# Designing a minibinder for a ChrR-like cupin domain-containing protein from Pseudomonadota

Target sequence: MTTKVAHAAQKTPKMQATPGGSVIVKPEEMEWQPTQFEKVWIKILYEDRDKGEMTCLAKLDPGAKLPMHMHPEIEQAYVLEGSMTDHDGTVHAGEYVWRHGGSVHDNVSEEGAIVLAVYRKPNLFQNSTGLNARKDAG

Starting binder: SPDDILYSPFGLSDEQLERYPIEEQLEMTQDMIDYLQELLDKVNNGENPGLSEEQIEARRDFLEGALKINRVKYAKLEAKL

Here is the predicted structure of the unmutated complex.
Amino acid sequence: MTTKVAHAAQKTPKMQATPGGSVIVKPEEMEWQPTQFEKVWIKILYEDRDKGEMTCLAKLDPGAKLPMHMHPEIEQAYVLEGSMTDHDGTVHAGEYVWRHGGSVHDNVSEEGAIVLAVYRKPNLFQNSTGLNARKDAG
Amino acid sequence: SPDDILYSPFGLSDEQLERYPIEEQLEMTQDMIDYLQELLDKVNNGENPGLSEEQIEARRDFLEGALKINRVKYAKLEAKL
């Protein structure tokens, strides 16, 4: 995946590999992509499909809901705008949240949110086949 | 085309999965079943670092439910061969 990530960055104007090894990602030059969930959009900033790692910006339009899901590994998120709520409370703009691997929750964003999320493995949803169901995610 | 489906931390919808050839859909679903079973085995083997008893039960219930759903998906796909 490392080589494939580097090639993808070199082939798109929104990701530029540098001679020093940094890959500069410019989200303002990317388009929000839909997810399977209404009102939930993403921009993938980094991915390593061999390891299942991803860093993304997630945009939740007002009223967006994520159904019950499990984080196989630690979930880490920083809220850039708005807020996100689950059974443990609400995380507001400027705040960071993490959860142990194996954690299960749903969440909602009544006002909407933009979140920087870091995953060591893709999220698992009960009724869908996730990224780690592919052979190369294993 | 399957090649233009966005790789996502939020998984694939049934609609996105249906864009793959049937044999590939079976492989992806089987891979998910195998992975979910591996995770459930870890739960049952006591590998639940940082989780309370309530959280462990929620994890187990989630994994058992997801396995049931994916096994039904596999059977339906297999019937289409």

All structures here are computed, and every outcome comes from scoring a predicted interface rather than from measurement.

## Candidate 1

How do L12P, in the binder's N-terminal loop, and R59A, in helix 3, compare with the starting design?

Prediction: The candidate scores above it and becomes the template, the best design so far. Leu12 only grazed the target, whereas Pro12 makes a backbone hydrogen bond to target Gln36, perhaps because proline restrains the loop. Ala59 gives up most of arginine's contact with target Gly102. Neither mutation can be credited alone.

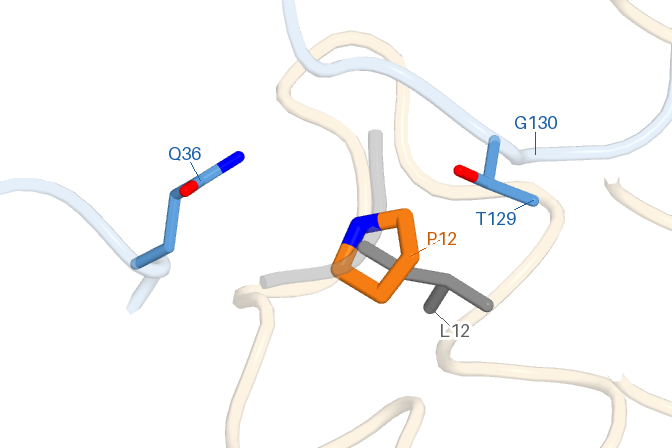
L12P near target Gln36, Thr129 and Gly130, with the old side chain gray, the new one orange and target residues blue. Only one of the repeated predictions is pictured each time, with dashes for its possible hydrogen bonds; the text counts only contacts that most of the models share.

## Candidate 2

What happens with D14M and L17F in helix 1, G50E in a loop and K73R in helix 3?

Prediction: The modelled interaction gets stronger, and all four mutations enter the template. Met14 joins position 17 against target Thr129, Phe17 also reaches target Leu131, and Glu50 meets target His100. Arg73 hydrogen-bonds to the backbone of target Asn127 and Ser128, where lysine bonded to Asn127 and Thr129. Added nonpolar contact may help, although the binder also shifts position.

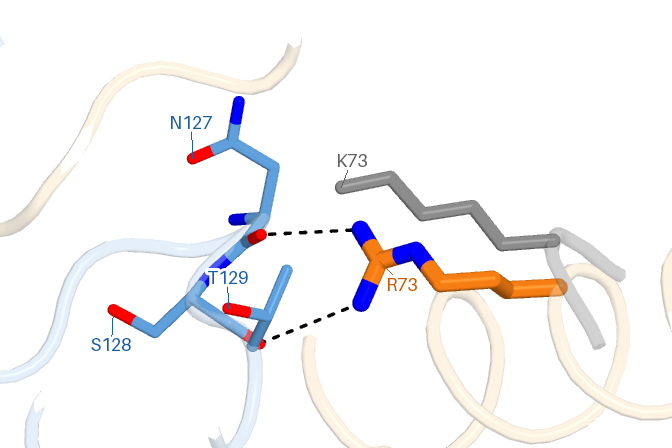
K73R with target Asn127, Ser128 and Thr129.

## Candidate 3

How does the template respond to Y7N, F10L and G11H in the N-terminal loop, plus M32F in helix 2?

Prediction: Predicted binding is much weaker, so the template stays. Phe10 lay among target Thr35, Phe37, Val40, Ile42, Ala58 and Leu66; the smaller Leu10 keeps only Ile42. Asn7 finds no lasting partner, and His11 loses glycine's backbone bond to target Gln36. Phe32 preserves methionine's contacts, which points to the loop as the likelier cause.

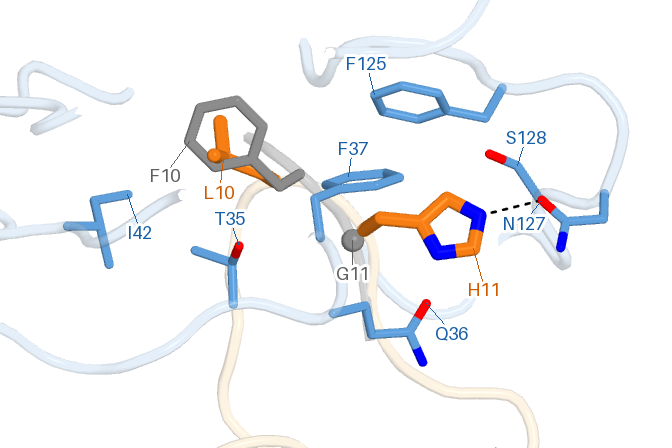
F10L and G11H with target Thr35, Gln36, Phe37, Ile42 and Phe125.

## Candidate 4

What about L6P and Y7N in that loop, with N70Q in helix 3?

Prediction: This candidate is superior by the score and becomes the template. In a shifted pose, Asn7 replaces tyrosine's broad packing with hydrogen bonds to target Glu47, Asn132 and the Ala133 backbone. The longer Gln70 adds a bond to the backbone of target Gln126, while Pro6 makes little contact. Asn7 had no partner in candidate 3, so its role seems to depend on the surrounding loop.

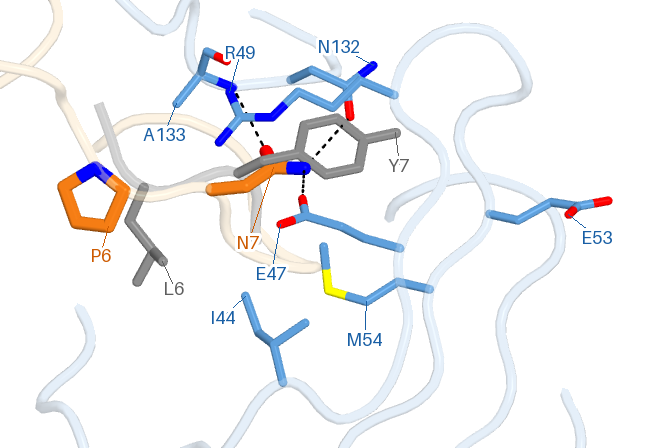
Y7N and L6P with target Glu47, Arg49, Met54, Asn132 and Ala133.

## Candidate 5

What follows from P9A in the loop and A66K in helix 3?

Prediction: The pair is predicted to destabilize the complex greatly and is dropped. Ala9 still touches target Met54 and Tyr119 but loses Ile42, the pose moves, and binder Asn7 loses its bond to target Glu47. Lys66 gains bonds to the backbone of target Phe125 and Ser128. Losing proline's rigidity or crowding position 66 could outweigh them.

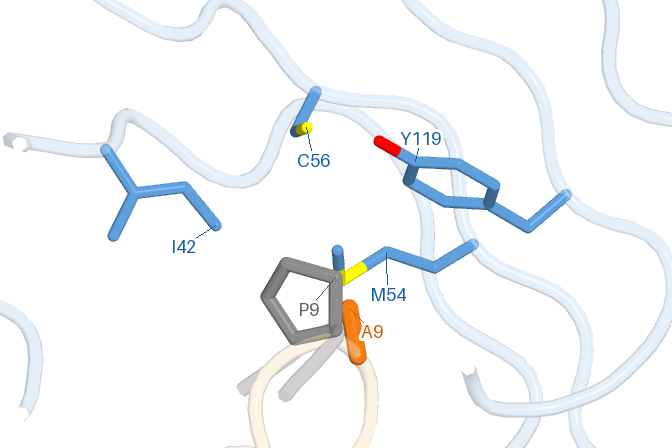
P9A with target Ile42, Met54, Cys56 and Tyr119.

## Candidate 6

How do F17Y, E24A and R73H, one in each helix, fare?

Prediction: They score below the template and are not kept. Ala24 cannot form glutamate's salt bridge with target Arg134, and the shorter His73 no longer reaches the backbone of target Asn127 and Ser128. Tyr17 stays against target Thr129, so the lost polar contacts are the more plausible cost.

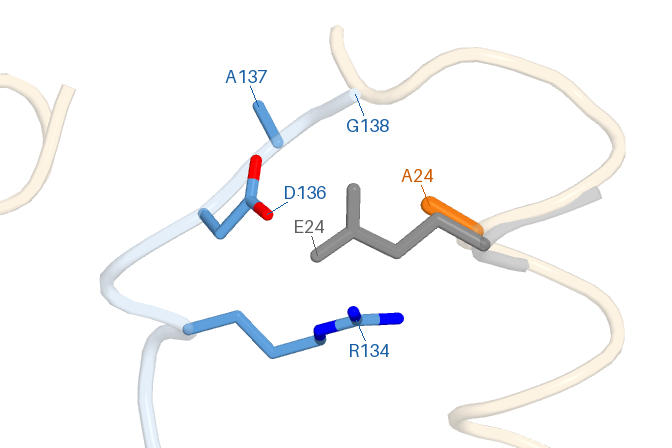
E24A with target Arg134, Asp136 and Ala137.

## Candidate 7

What is the effect of the loop mutations S8T, Y20L and E50G?

Prediction: The score is about level, and the template is unchanged. Thr8 gains contact with target Ile42 and a backbone bond to target Asn132. Leu20 loses tyrosine's hold on target Arg134 and Ala137, and Gly50 nearly leaves target His100. Gains and losses may cancel, or these contacts may matter little.

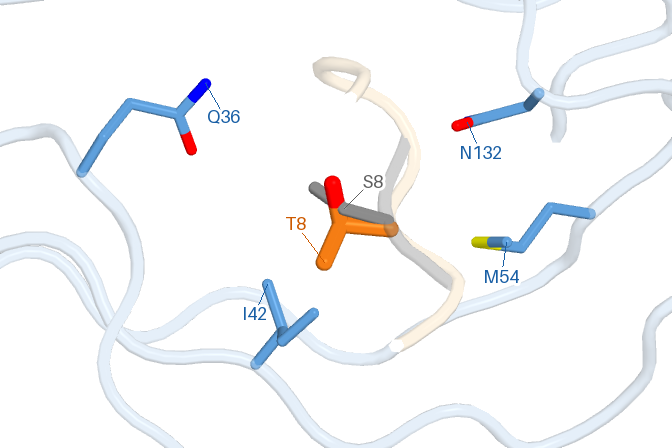
S8T with target Gln36, Ile42, Met54 and Asn132.

## Candidate 8

Where do P9I in the loop and F17H in helix 1 leave the design?

Prediction: The modelled interaction gets far weaker, and both are discarded. Ile9 loses target Ile42 and the backbone bond to target Asn123, while His17 still touches target Thr129. As with alanine at position 9, binder Asn7 parts from target Glu47. This suggests that proline shapes the loop in a way other nonpolar residues may not.

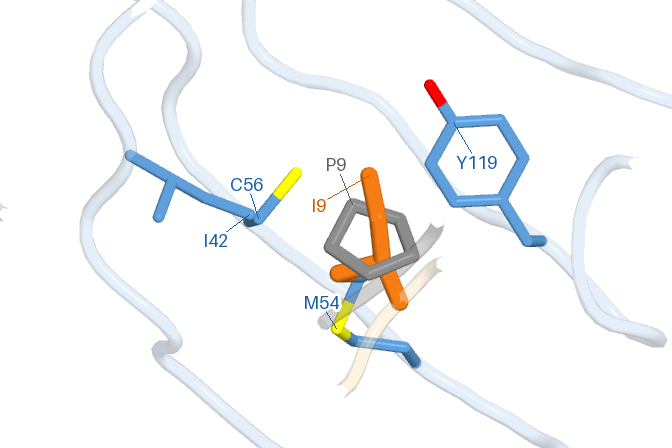
P9I with target Ile42, Met54, Cys56 and Tyr119.

## Candidate 9

What do S1M at the N-terminus, G11L in the loop, R19W in helix 1 and M32L in helix 2 do?

Prediction: The result is far inferior by the score, so the template stands. Met1 and Trp19 find no stable contacts, and Leu11 only brushes target Thr35 and Gln36. Leu32 loses target Leu124 and Leu131, which the flexible methionine reached. The pose shifts and binder Asn7 loses target Glu47, possibly because the loop needs glycine's conformational freedom at position 11.

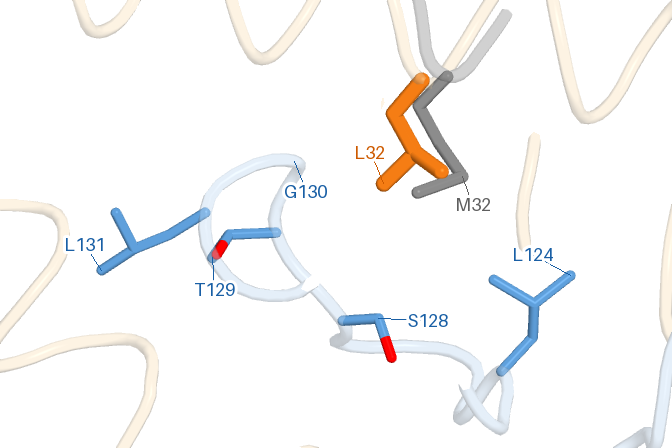
M32L with target Leu124, Ser128, Thr129, Gly130 and Leu131.

## Candidate 10

How do S1G, P2L and F10E in the N-terminal loop combine with A59V in helix 3?

Prediction: Predicted binding is far weaker, and none is retained. Glu10 keeps target Phe125 but loses Thr35, Phe37, Val40 and Leu66, a largely nonpolar pocket ill suited to a charge. Positions 1 and 2 had little contact to lose, and Val59 gains target Val104. Together with candidate 3, this suggests the pocket favors a large aromatic ring.

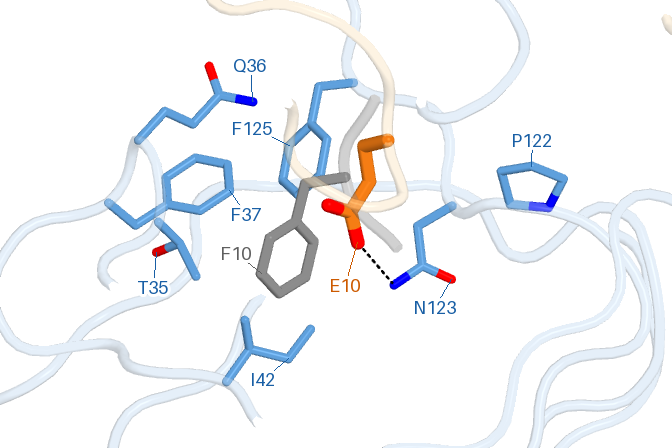
F10E with target Thr35, Gln36, Phe37, Asn123 and Phe125.

## Candidate 11

What comes of N7R in the loop and F62Q in helix 3?

Prediction: The candidate scores far below the template and is set aside. Arg7 forms a salt bridge with target Glu47, but sits near the like charge of target Arg49 and loses asparagine's bonds to target Asn132 and Ala133. Gln62 bonds to the backbone of target Met68 and Leu124, yet gives up phenylalanine's packing against those residues and His69, Met70 and Phe125. The new polar contacts apparently cannot compensate.

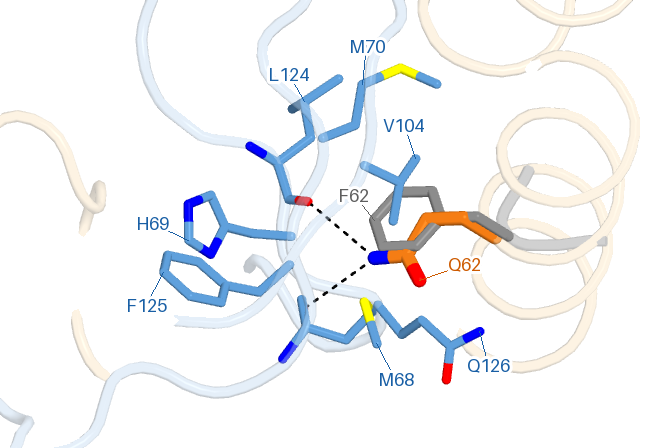
F62Q with target Met68, His69, Met70, Val104, Leu124, Phe125 and Gln126.

## Candidate 12

How does the complex respond to E27Y, M28T and Y35S in helix 2, plus A66N in helix 3?

Prediction: The set is predicted to destabilize it severely and is not adopted. Tyr27 loses the salt bridge to target Arg134, and Thr28 no longer rests against that residue. The small Ser35 abandons target Pro72 and Leu124 and scarcely reaches Leu131. Asn66 adds bonds to the target backbone, but as with Lys66, these come without an overall gain.

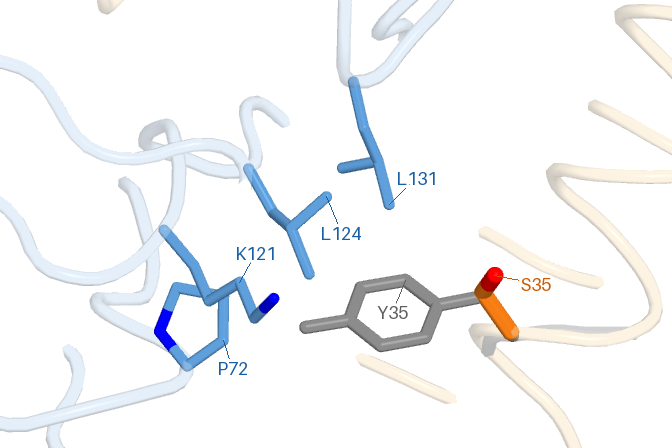
Y35S with target Pro72, Lys121, Leu124 and Leu131.

## Candidate 13

What happens with S1H at the N-terminus, F17T in helix 1, and A59M and Q70L in helix 3?

Prediction: The modelled interaction gets weaker, leaving the template in place. Thr17 adds a hydrogen bond to target Thr129, Met59 nestles against target Met70 and Gly102, and His1 has no partner. Leucine's side chain cannot make Gln70's bonds to the backbone of target Gln126 and Ser128, a loss that may outweigh the gains.

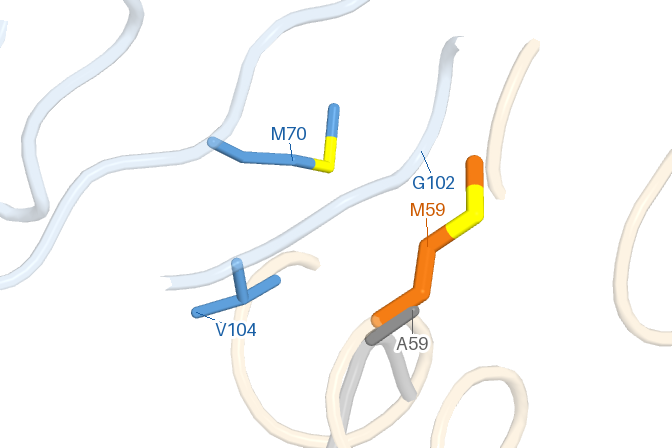
A59M with target Met70, Gly102 and Val104.

## Candidate 14

How do E27Q, M32G and Y35L in helix 2 fare alongside L63W in helix 3?

Prediction: Predicted binding is much weaker, so the template is kept. Gly32 loses all of methionine's contact with target Leu124, Ser128, Gly130 and Leu131, and glycine may also loosen the helix. Neutral Gln27 forfeits the salt bridge to target Arg134. Leu35 retains only target Leu131, while Trp63 adds target Leu124, apparently too little to make up the difference.

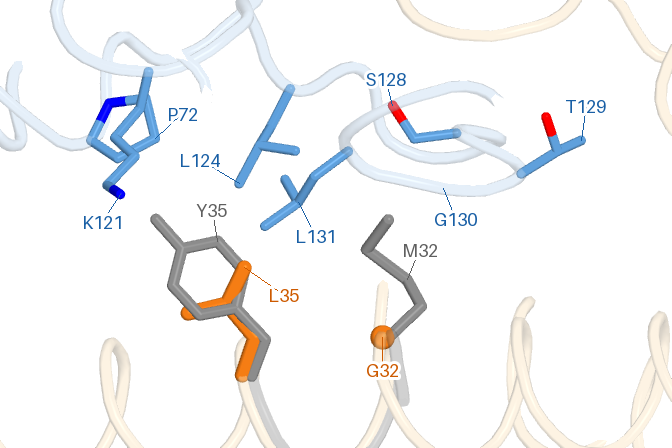
Y35L and M32G with target Pro72, Leu124, Ser128, Gly130 and Leu131.

## Candidate 15

What follows from Y20H, in the loop after helix 1, and L39A in helix 2?

Prediction: The candidate is inferior by the score and is not carried forward. His20 loses target Arg134 and Ala137, and binder Glu27 loses its salt bridge to that arginine. Ala39 gives up faint contact with target Met70, Pro72 and Leu124. Since candidate 7 also lost Tyr20 without a net penalty, the tyrosine's contacts alone may not explain this result.

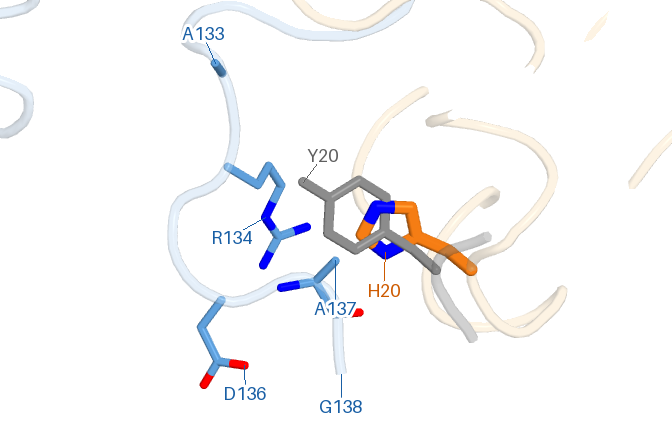
Y20H with target Ala133, Arg134, Asp136 and Ala137.

## Candidate 16

What do Y35L in helix 2 and N48Q in the following loop change?

Prediction: The modelled interaction is essentially unchanged, and the template remains. Leu35 keeps target Leu131 but loses Pro72 and Leu124, and binder Leu36 picks up the Leu124 contact. Gln48 only skims target Gly101 and Gly102. Leucine thus seems tolerated at position 35, which directs suspicion in candidate 14 toward its other mutations.

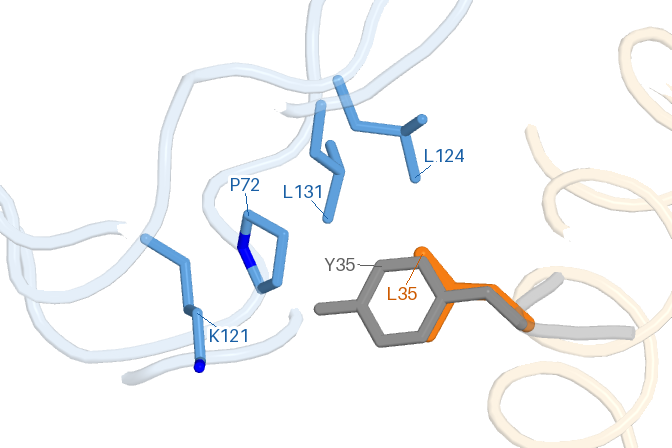
Y35L with target Pro72, Lys121, Leu124 and Leu131.

## What this target wants from a binder

The best design is candidate 4, which scores far above the start and has a confidently predicted interface. It carries L6P, Y7N, L12P, D14M, L17F, G50E, R59A, N70Q and K73R.

Final binder: SPDDIPNSPFGPSMEQFERYPIEEQLEMTQDMIDYLQELLDKVNNGENPELSEEQIEAARDFLEGALKIQRVRYAKLEAKL

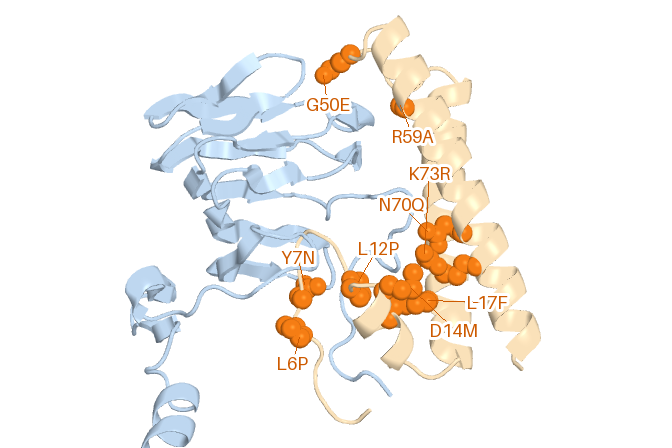
The final complex, with the target pale blue, the binder pale orange and side chains that differ from the start as orange spheres.

Because mutations came in groups, individual preferences are inferences. The predictions favor aromatic anchors at binder Phe10, among target Phe37, Val40 and Leu66, and at binder Phe62, against target Met68, Met70, Val104 and Phe125. They also favor a rigid Pro9 beside target Ile42, Met54 and Tyr119, glycine at position 11, and a flexible, nonpolar Met32 against target Leu124 and Leu131. Position 35 appears to accept tyrosine or leucine.

Around this core, the predictions favor neutral, hydrogen-bonding Asn7 near target Glu47 and Asn132, and long hydrogen-bond donors, Gln70 and Arg73, along the target backbone from Gln126 to Ser128. Acidic binder residues Glu24, Glu27 and Asp31 complement target Arg134.

The predictions argue against smaller or polar anchors, replacing Pro9 or Met32, removing the acids at positions 24 and 27, placing positive charge beside target Arg49, and exchanging binder Ala66 for a larger polar residue.